# Mutating a minibinder against a bacterial DUF1737 protein

The target is a small bacterial protein containing a DUF1737 domain. The site of interest spans strands, a helix and nearby loops, and mixes aromatic, aliphatic and charged side chains.

Target sequence: MPKYYIKSGQIKFILDSPDETSAILAALKHYKGKGMVTGPKICVSETGFDYNDKSICDDTDKYMKKV

Starting sequence of the 94-residue binder: SESNLSKAEEEALVARLANEIGPKHLKKLAKKVRKILKKGGSKDDIMDAKQEAYEKILDAAKAAGVSSKIANKVLSKLTDRAPAVVAKVIKEAQ

Computed backbone of the complex, before any changes:
Amino acid sequence: MPKYYIKSGQIKFILDSPDETSAILAALKHYKGKGMVTGPKICVSETGFDYNDKSICDDTDKYMKKV
Amino acid sequence: SESNLSKAEEEALVARLANEIGPKHLKKLAKKVRKILKKGGSKDDIMDAKQEAYEKILDAAKAAGVSSKIANKVLSKLTDRAPAVVAKVIKEAQ
């Protein structure tokens, strides 16, 4: 499984996951109730926390309603 | 994505990164990870320990001038294992 680097606001998370969507949800679930604040966007890449135009960045709220 | 490291190159890189982190911090991290695994700690506790180990490794790689592509390759090899393997690798690099 690929390793994904997820960042949104205060959260930074690294995990192995089958795909980007699963990685995003796992990161948000891990931080749920821990007082960490997400940003308006959530970004995911396989290459680290330095996101660019090729990185997936999407609205955090799209995923928060699934957590 | 095209980086391939031999087993010997991986071990040498792990040793170099462990040296950048420092032996005191490595001992604390290894002990923390072993304690969690011995107790059968929650998935949340295990994941928190993994995040700490990964961030230390990435910080050490940056300080050592190792490219993030190569550092990510090392992390990928390590994440195929439980946190005990990560702690053992760090400890052996001392």

All structures and binding effects described here are computed, and none is measured. Each trial mutates the binder and compares the variant with the working design, the best so far.

## Trial 1: Met47→Leu + Leu58→Glu

Both positions lie in binder helix 2. The starting design has no reliably modelled placement on the target, so neither residue has known partners. This pair is predicted to weaken the interaction. The variant's placement is also uncertain, leaving no contacts to explain the result.

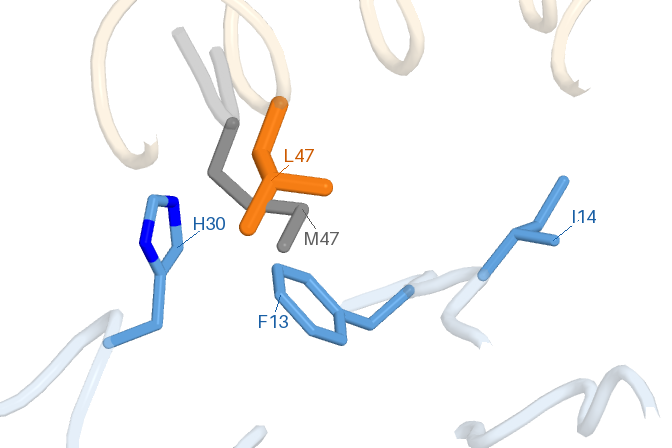
Met47→Leu with target Phe13, Ile14 and His30, showing the old side chain in gray, the new one in orange and target residues in blue. These views use one predicted model apiece and draw its polar contacts as dashes; only those that persist from model to model count as bonds in the text.

## Trial 2: Leu58→Phe + Lys88→Arg

Leu58 in helix 2 and Lys88 in helix 3 likewise have no assignable partners. With these mutations, predicted affinity increases, and the variant becomes the working design. It adopts a defined binding position, although neither new residue touches the target consistently. The contacts do not explain the gain, which may be an indirect effect on the binder's helices.

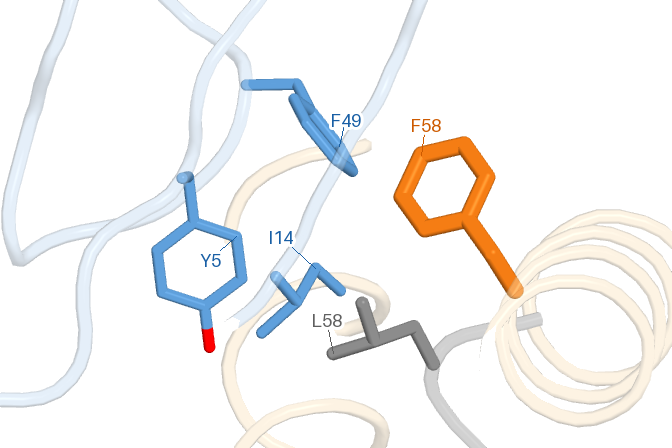
Leu58→Phe with target Tyr5, Ile14 and Phe49.

## Trial 3: Tyr54→Phe + Leu75→Lys

Tyr54 in helix 2 rests against target Ile14, and Leu75 in helix 3 against target Tyr5 and Ile14. In predicted binding, the working design holds a large advantage. The variant has no dependable placement. Lysine probably brings an unpaired charge into a hydrophobic patch, though losing the tyrosine hydroxyl may also matter.

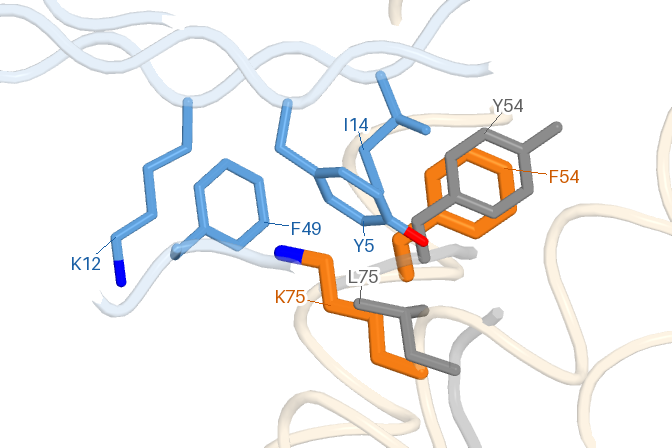
Leu75→Lys and Tyr54→Phe with target Tyr5, Lys12, Ile14 and Phe49.

## Trial 4: Asp44→Asn + Met47→Phe

In helix 2, Asp44 hydrogen-bonds to target His30 and forms a salt bridge with target Lys34, while Met47 lies against target Phe13 and His30. Modelled binding of the variant is far worse than that of the working design, and its position becomes uncertain. Neutral asparagine cannot keep the salt bridge, and a rigid ring may fit poorly where methionine can bend.

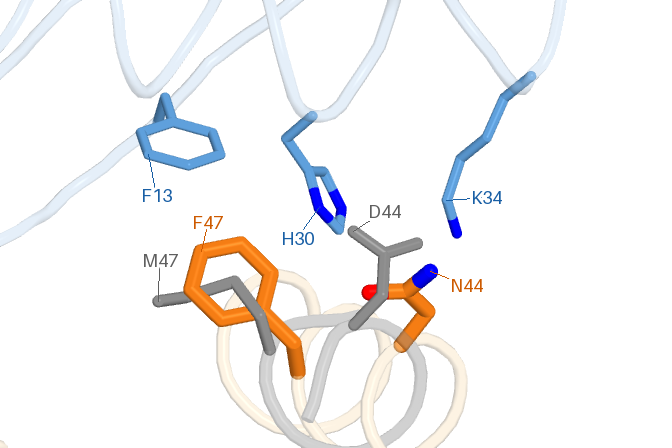
Met47→Phe and Asp44→Asn with target Phe13, His30 and Lys34.

## Trial 5: Gln51→Met + Asp80→Phe

Gln51 in helix 2 contacts target Phe13 and hydrogen-bonds to the backbone of target Ile14. Asp80 in helix 3 forms a salt bridge with target Lys3. These mutations produce much weaker predicted binding, with no clear docked arrangement. Both replace a polar group with a nonpolar one, plausibly depriving the target's backbone and lysine of their partners.

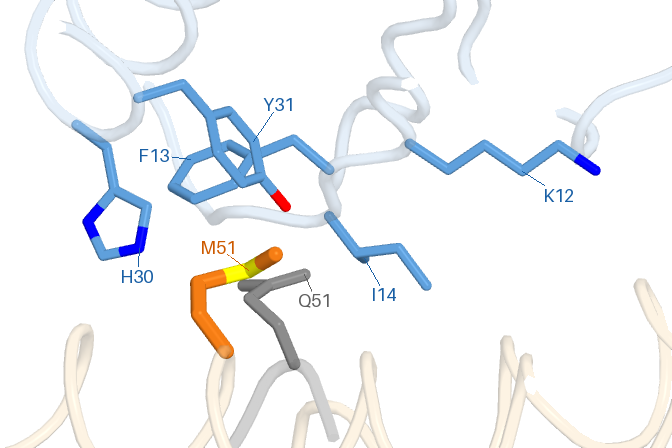
Gln51→Met with target Lys12, Phe13, Ile14, His30 and Tyr31.

## Trial 6: Met47→His + Asp48→Tyr

Met47 sits against target Phe13 and His30. Its neighbour Asp48 hydrogen-bonds to target His30 and pairs with the charge of target Lys34. This combination is predicted to weaken the interaction greatly, and the new contacts cannot be resolved. Histidine is more polar and less flexible than methionine, while tyrosine adds bulk and removes a charge; either could be responsible.

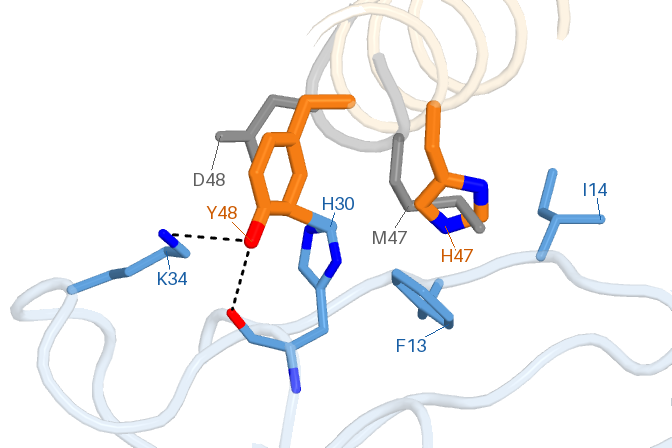
Asp48→Tyr and Met47→His with target Phe13, Ile14, His30 and Lys34.

## Trial 7: Met47→Phe + Asp80→Met

These mutations alter the Met47 contact with target Phe13 and His30 and the Asp80 salt bridge to target Lys3. Affinity is expected to fall sharply. The variant has no settled position. Both a ring at 47 and an uncharged residue at 80 have appeared in earlier large losses, but their effects remain entangled.

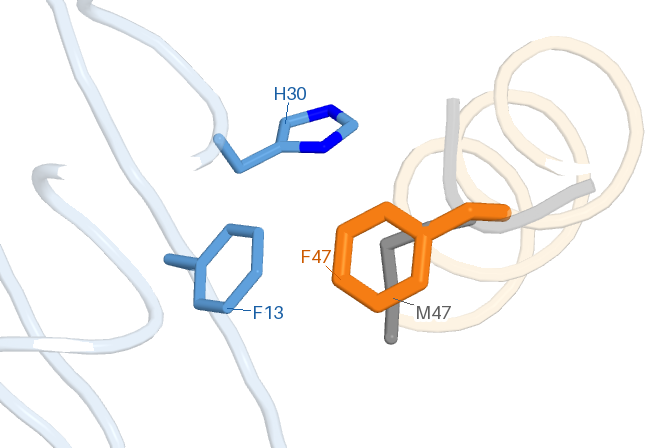
Met47→Phe with target Phe13 and His30.

## Trial 8: Met47→Leu + Gln51→Asn

Met47 and Gln51, one helical turn apart, share target Phe13; Met47 also reaches target His30, and Gln51 the backbone of target Ile14. The computed comparison favors the working design. The variant still docks, with Asn51 keeping the Phe13 contact and backbone hydrogen bond. Leu47 touches Phe13 but no longer His30. Similar chemistry seems to preserve the arrangement, while shorter side chains may loosen the fit.

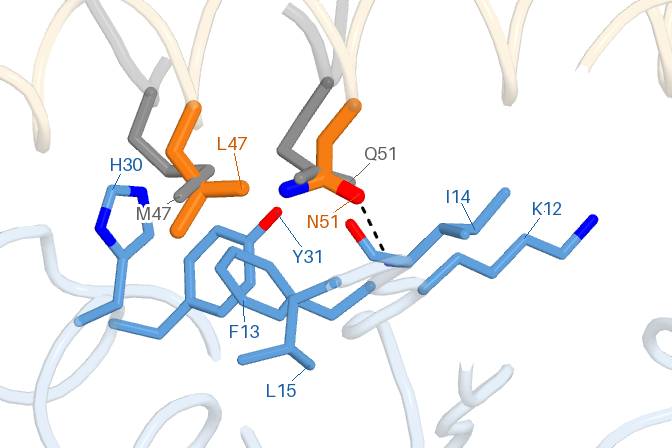
Gln51→Asn and Met47→Leu with target Lys12, Phe13, Ile14, Leu15, His30 and Tyr31.

## Trial 9: Tyr54→Arg + Ser76→Gly

Tyr54 covers target Ile14, and Ser76 in helix 3 hydrogen-bonds to target Lys3, partly through backbone atoms. Predicted binding is far poorer than that of the working design, and no reliable complex emerges. Arginine may be a poor partner for isoleucine, while glycine removes a hydroxyl and tends to destabilize helices.

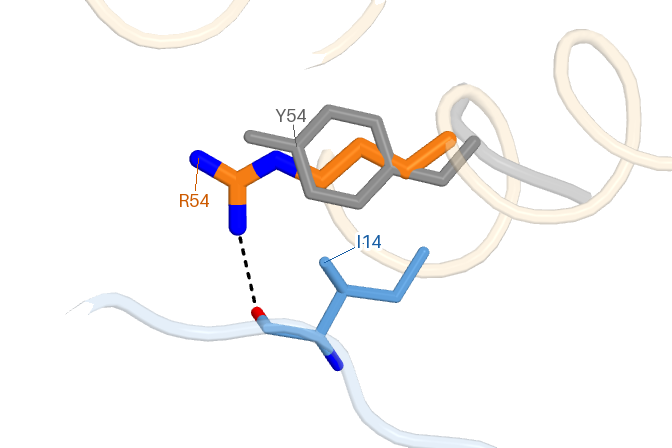
Tyr54→Arg with target Ile14.

## Trial 10: Asp44→Gln + Leu75→His

Asp44 engages target His30 and Lys34, and Leu75 nestles against target Tyr5 and Ile14. The pair yields much weaker modelled binding and an uncertain placement. Like asparagine before it, glutamine lacks the charge for a salt bridge, and histidine probably suits the hydrophobic patch less well than leucine.

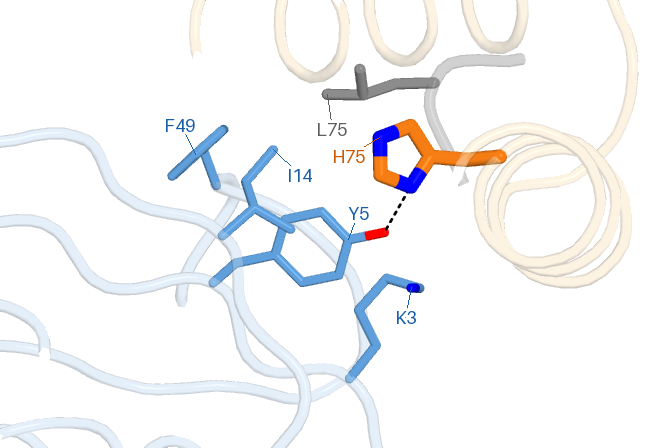
Leu75→His with target Lys3, Tyr5, Ile14 and Phe49.

## Trial 11: Thr79→Tyr + Asp80→Pro

These adjacent helix 3 residues both hold target Lys3, Thr79 by a hydrogen bond and Asp80 by a salt bridge. The mutations are predicted to weaken the interaction severely, leaving no trustworthy contacts. Tyrosine may crowd the lysine, and proline both removes the charge and is likely to distort the helix.

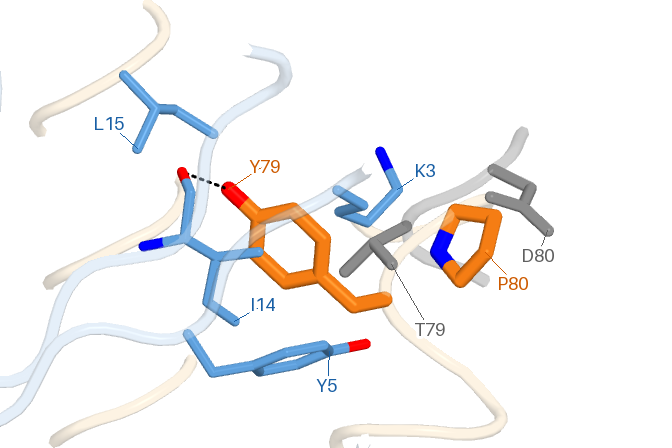
Thr79→Tyr and Asp80→Pro with target Lys3, Tyr5, Ile14 and Leu15.

## Trial 12: Asn72→Asp + Leu75→Ile

In helix 3, Asn72 lies against target Gly48 and hydrogen-bonds to target Asp50, while Leu75 contacts target Tyr5 and Ile14. Affinity is expected to decrease, and the variant lacks a well-defined position. Aspartate cannot donate the hydrogen bond and may repel Asp50. Isoleucine remains hydrophobic, but branches nearer the backbone and may fit differently.

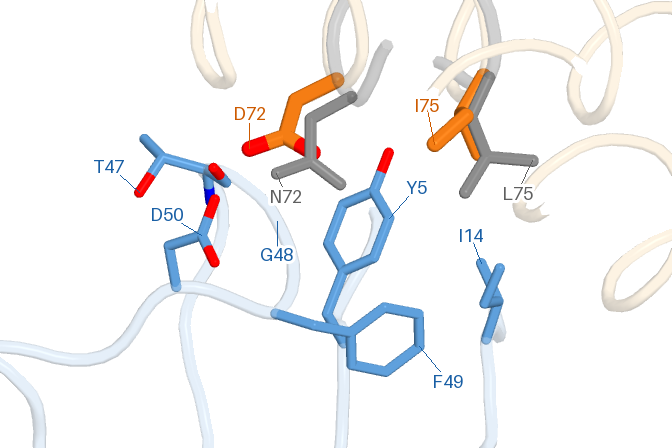
Asn72→Asp and Leu75→Ile with target Tyr5, Ile14, Thr47, Gly48, Phe49 and Asp50.

## Trial 13: Met47→Trp + Tyr54→Glu

Met47 meets target Phe13 and His30, and Tyr54 meets target Ile14. The predicted advantage lies heavily with the working design. The variant cannot be placed with confidence. Tryptophan may be too bulky and rigid for position 47, and glutamate exchanges an aromatic surface for a charge beside a nonpolar residue.

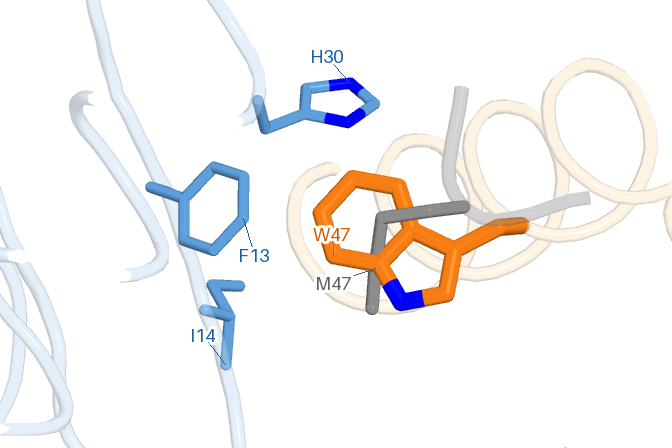
Met47→Trp with target Phe13, Ile14 and His30.

## Trial 14: Lys69→Ser + Thr79→Arg

In helix 3, Lys69 only grazes target Asp50, whereas Thr79 hydrogen-bonds to target Lys3. Computed binding falls far below that of the working design, with no clear bound position. Arginine puts bulk and positive charge near Lys3, a plausible cause, although losing the charge of Lys69 could contribute.

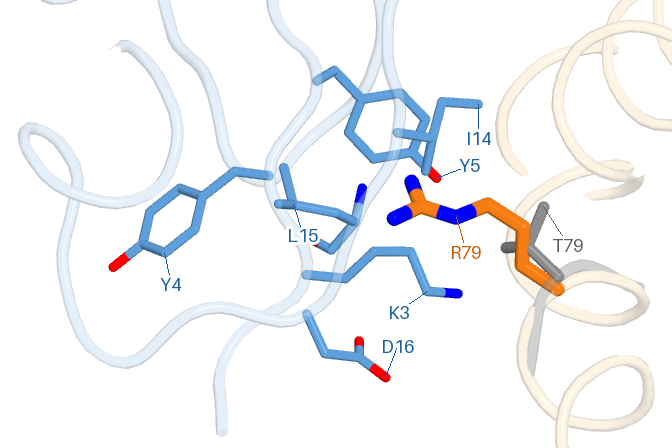
Thr79→Arg, laid onto the earlier design's pose, with target Lys3, Tyr4, Tyr5, Ile14, Leu15 and Asp16.

## Trial 15: Ser3→Pro + Pro83→Lys

Neither Ser3, in the binder's N-terminal loop, nor Pro83, in helix 3, makes a lasting contact with the target. These mutations produce much tighter predicted binding, and the variant becomes the working design.

Pro3 still has no consistent partner, but Lys83 lies against target Asp16 and forms a salt bridge with it. This new charge pair probably helps, as may removing a proline from the helix, though the mutations are not tested separately. Elsewhere, binder Lys62 now approaches target Lys12, a potentially repulsive pairing that the design appears to tolerate.

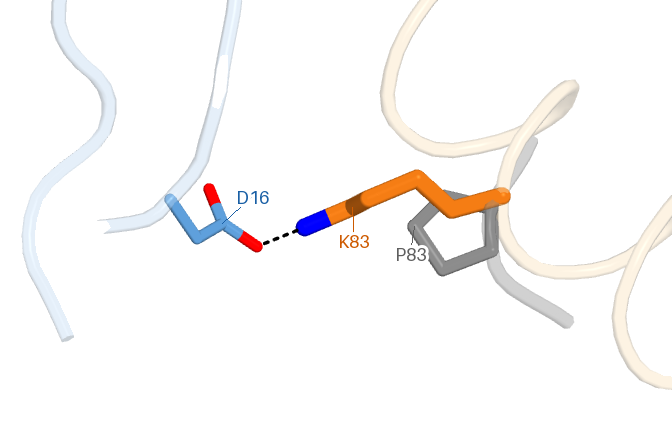
Pro83→Lys with target Asp16.

## Trial 16: Phe58→Tyr + Ser76→Tyr

In the new working design, Phe58 rests on target Phe49, and Ser76 keeps its hydrogen bonding to target Lys3. The pair is predicted to weaken the interaction greatly, and the placement becomes unreliable. Tyrosine may be too large for the close approach at 76, and at 58 it adds a hydroxyl to a nonpolar contact.

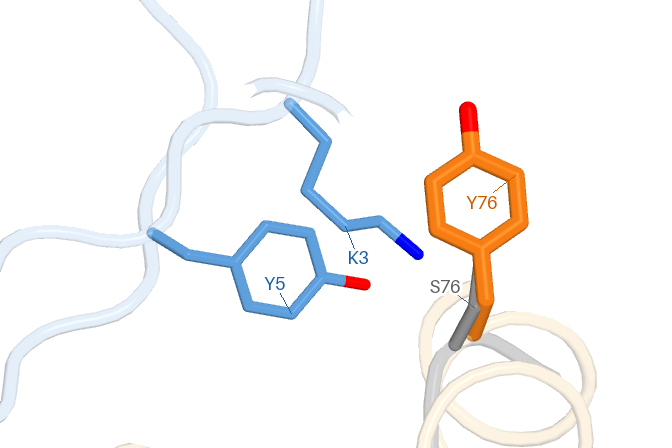
Ser76→Tyr, laid onto the earlier design's pose, with target Lys3 and Tyr5.

## Trial 17: Asn72→Phe + Asp80→Ala

Asn72 now lies against target Gly48 and hydrogen-bonds to the backbone of target Phe49, while Asp80 still pairs with target Lys3. Affinity is expected to drop steeply, and the variant's contacts are unresolved. Neither new side chain can make the polar interaction it replaces, and phenylalanine may also crowd the target's loop.

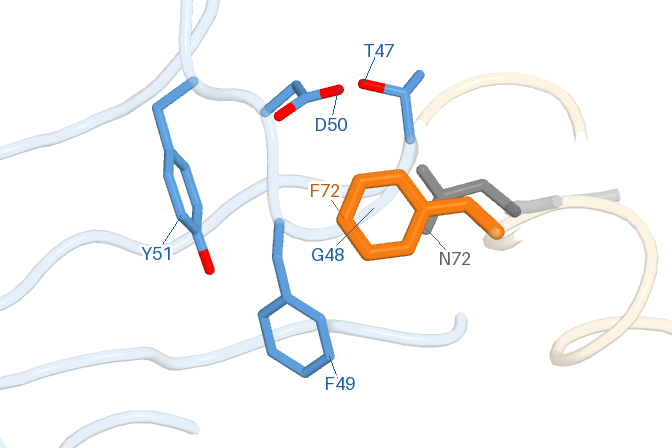
Asn72→Phe with target Thr47, Gly48, Phe49, Asp50 and Tyr51.

## The resulting design

The best design is the trial 15 variant, which carries Ser3→Pro + Leu58→Phe + Pro83→Lys + Lys88→Arg. Its interface is modelled with confidence, and its predicted binding is far better than that of the starting design.

Final sequence: SEPNLSKAEEEALVARLANEIGPKHLKKLAKKVRKILKKGGSKDDIMDAKQEAYEKIFDAAKAAGVSSKIANKVLSKLTDRAKAVVARVIKEAQ

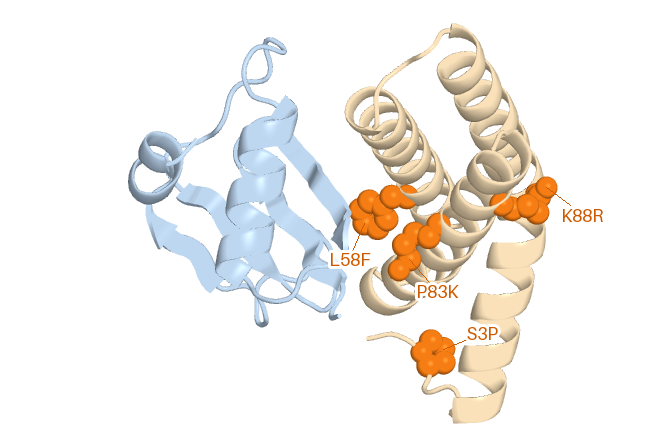
The final complex, with the target in pale blue, the binder in pale orange and side chains that differ from the start as orange spheres.

## What the target wants from a binder

Because every trial changes two residues, preferences at single positions are inferences. The predictions favor a hydrophobic centre supplied by helices 2 and 3: flexible Met47 against target Phe13 and His30, aromatic Tyr54 on target Ile14, Phe58 on target Phe49, and Leu75 among target Tyr5, Ile14 and Phe49.

Around it, they favor matched polar groups. Binder Asp44 pairs with target Lys34 and His30, Asp80 with target Lys3, and Lys83 with target Asp16. The small hydroxyl residues Ser76 and Thr79 also hold target Lys3. The amides Gln51 and Asn72 bond to the target backbone at Ile14 and Phe49, respectively, while binder Ser68 and Lys69 rest against target Tyr51.

The predictions disfavor rings at 47, charges at 54, polar residues at 75, bulky side chains at 72, 76 and 79, and loss of the negative charge at 44 or 80. Even conservative substitutions at established contacts accompany predicted losses. Both predicted gains instead come from positions with no established target contact, and the larger adds a complementary charge while leaving the central residues in place.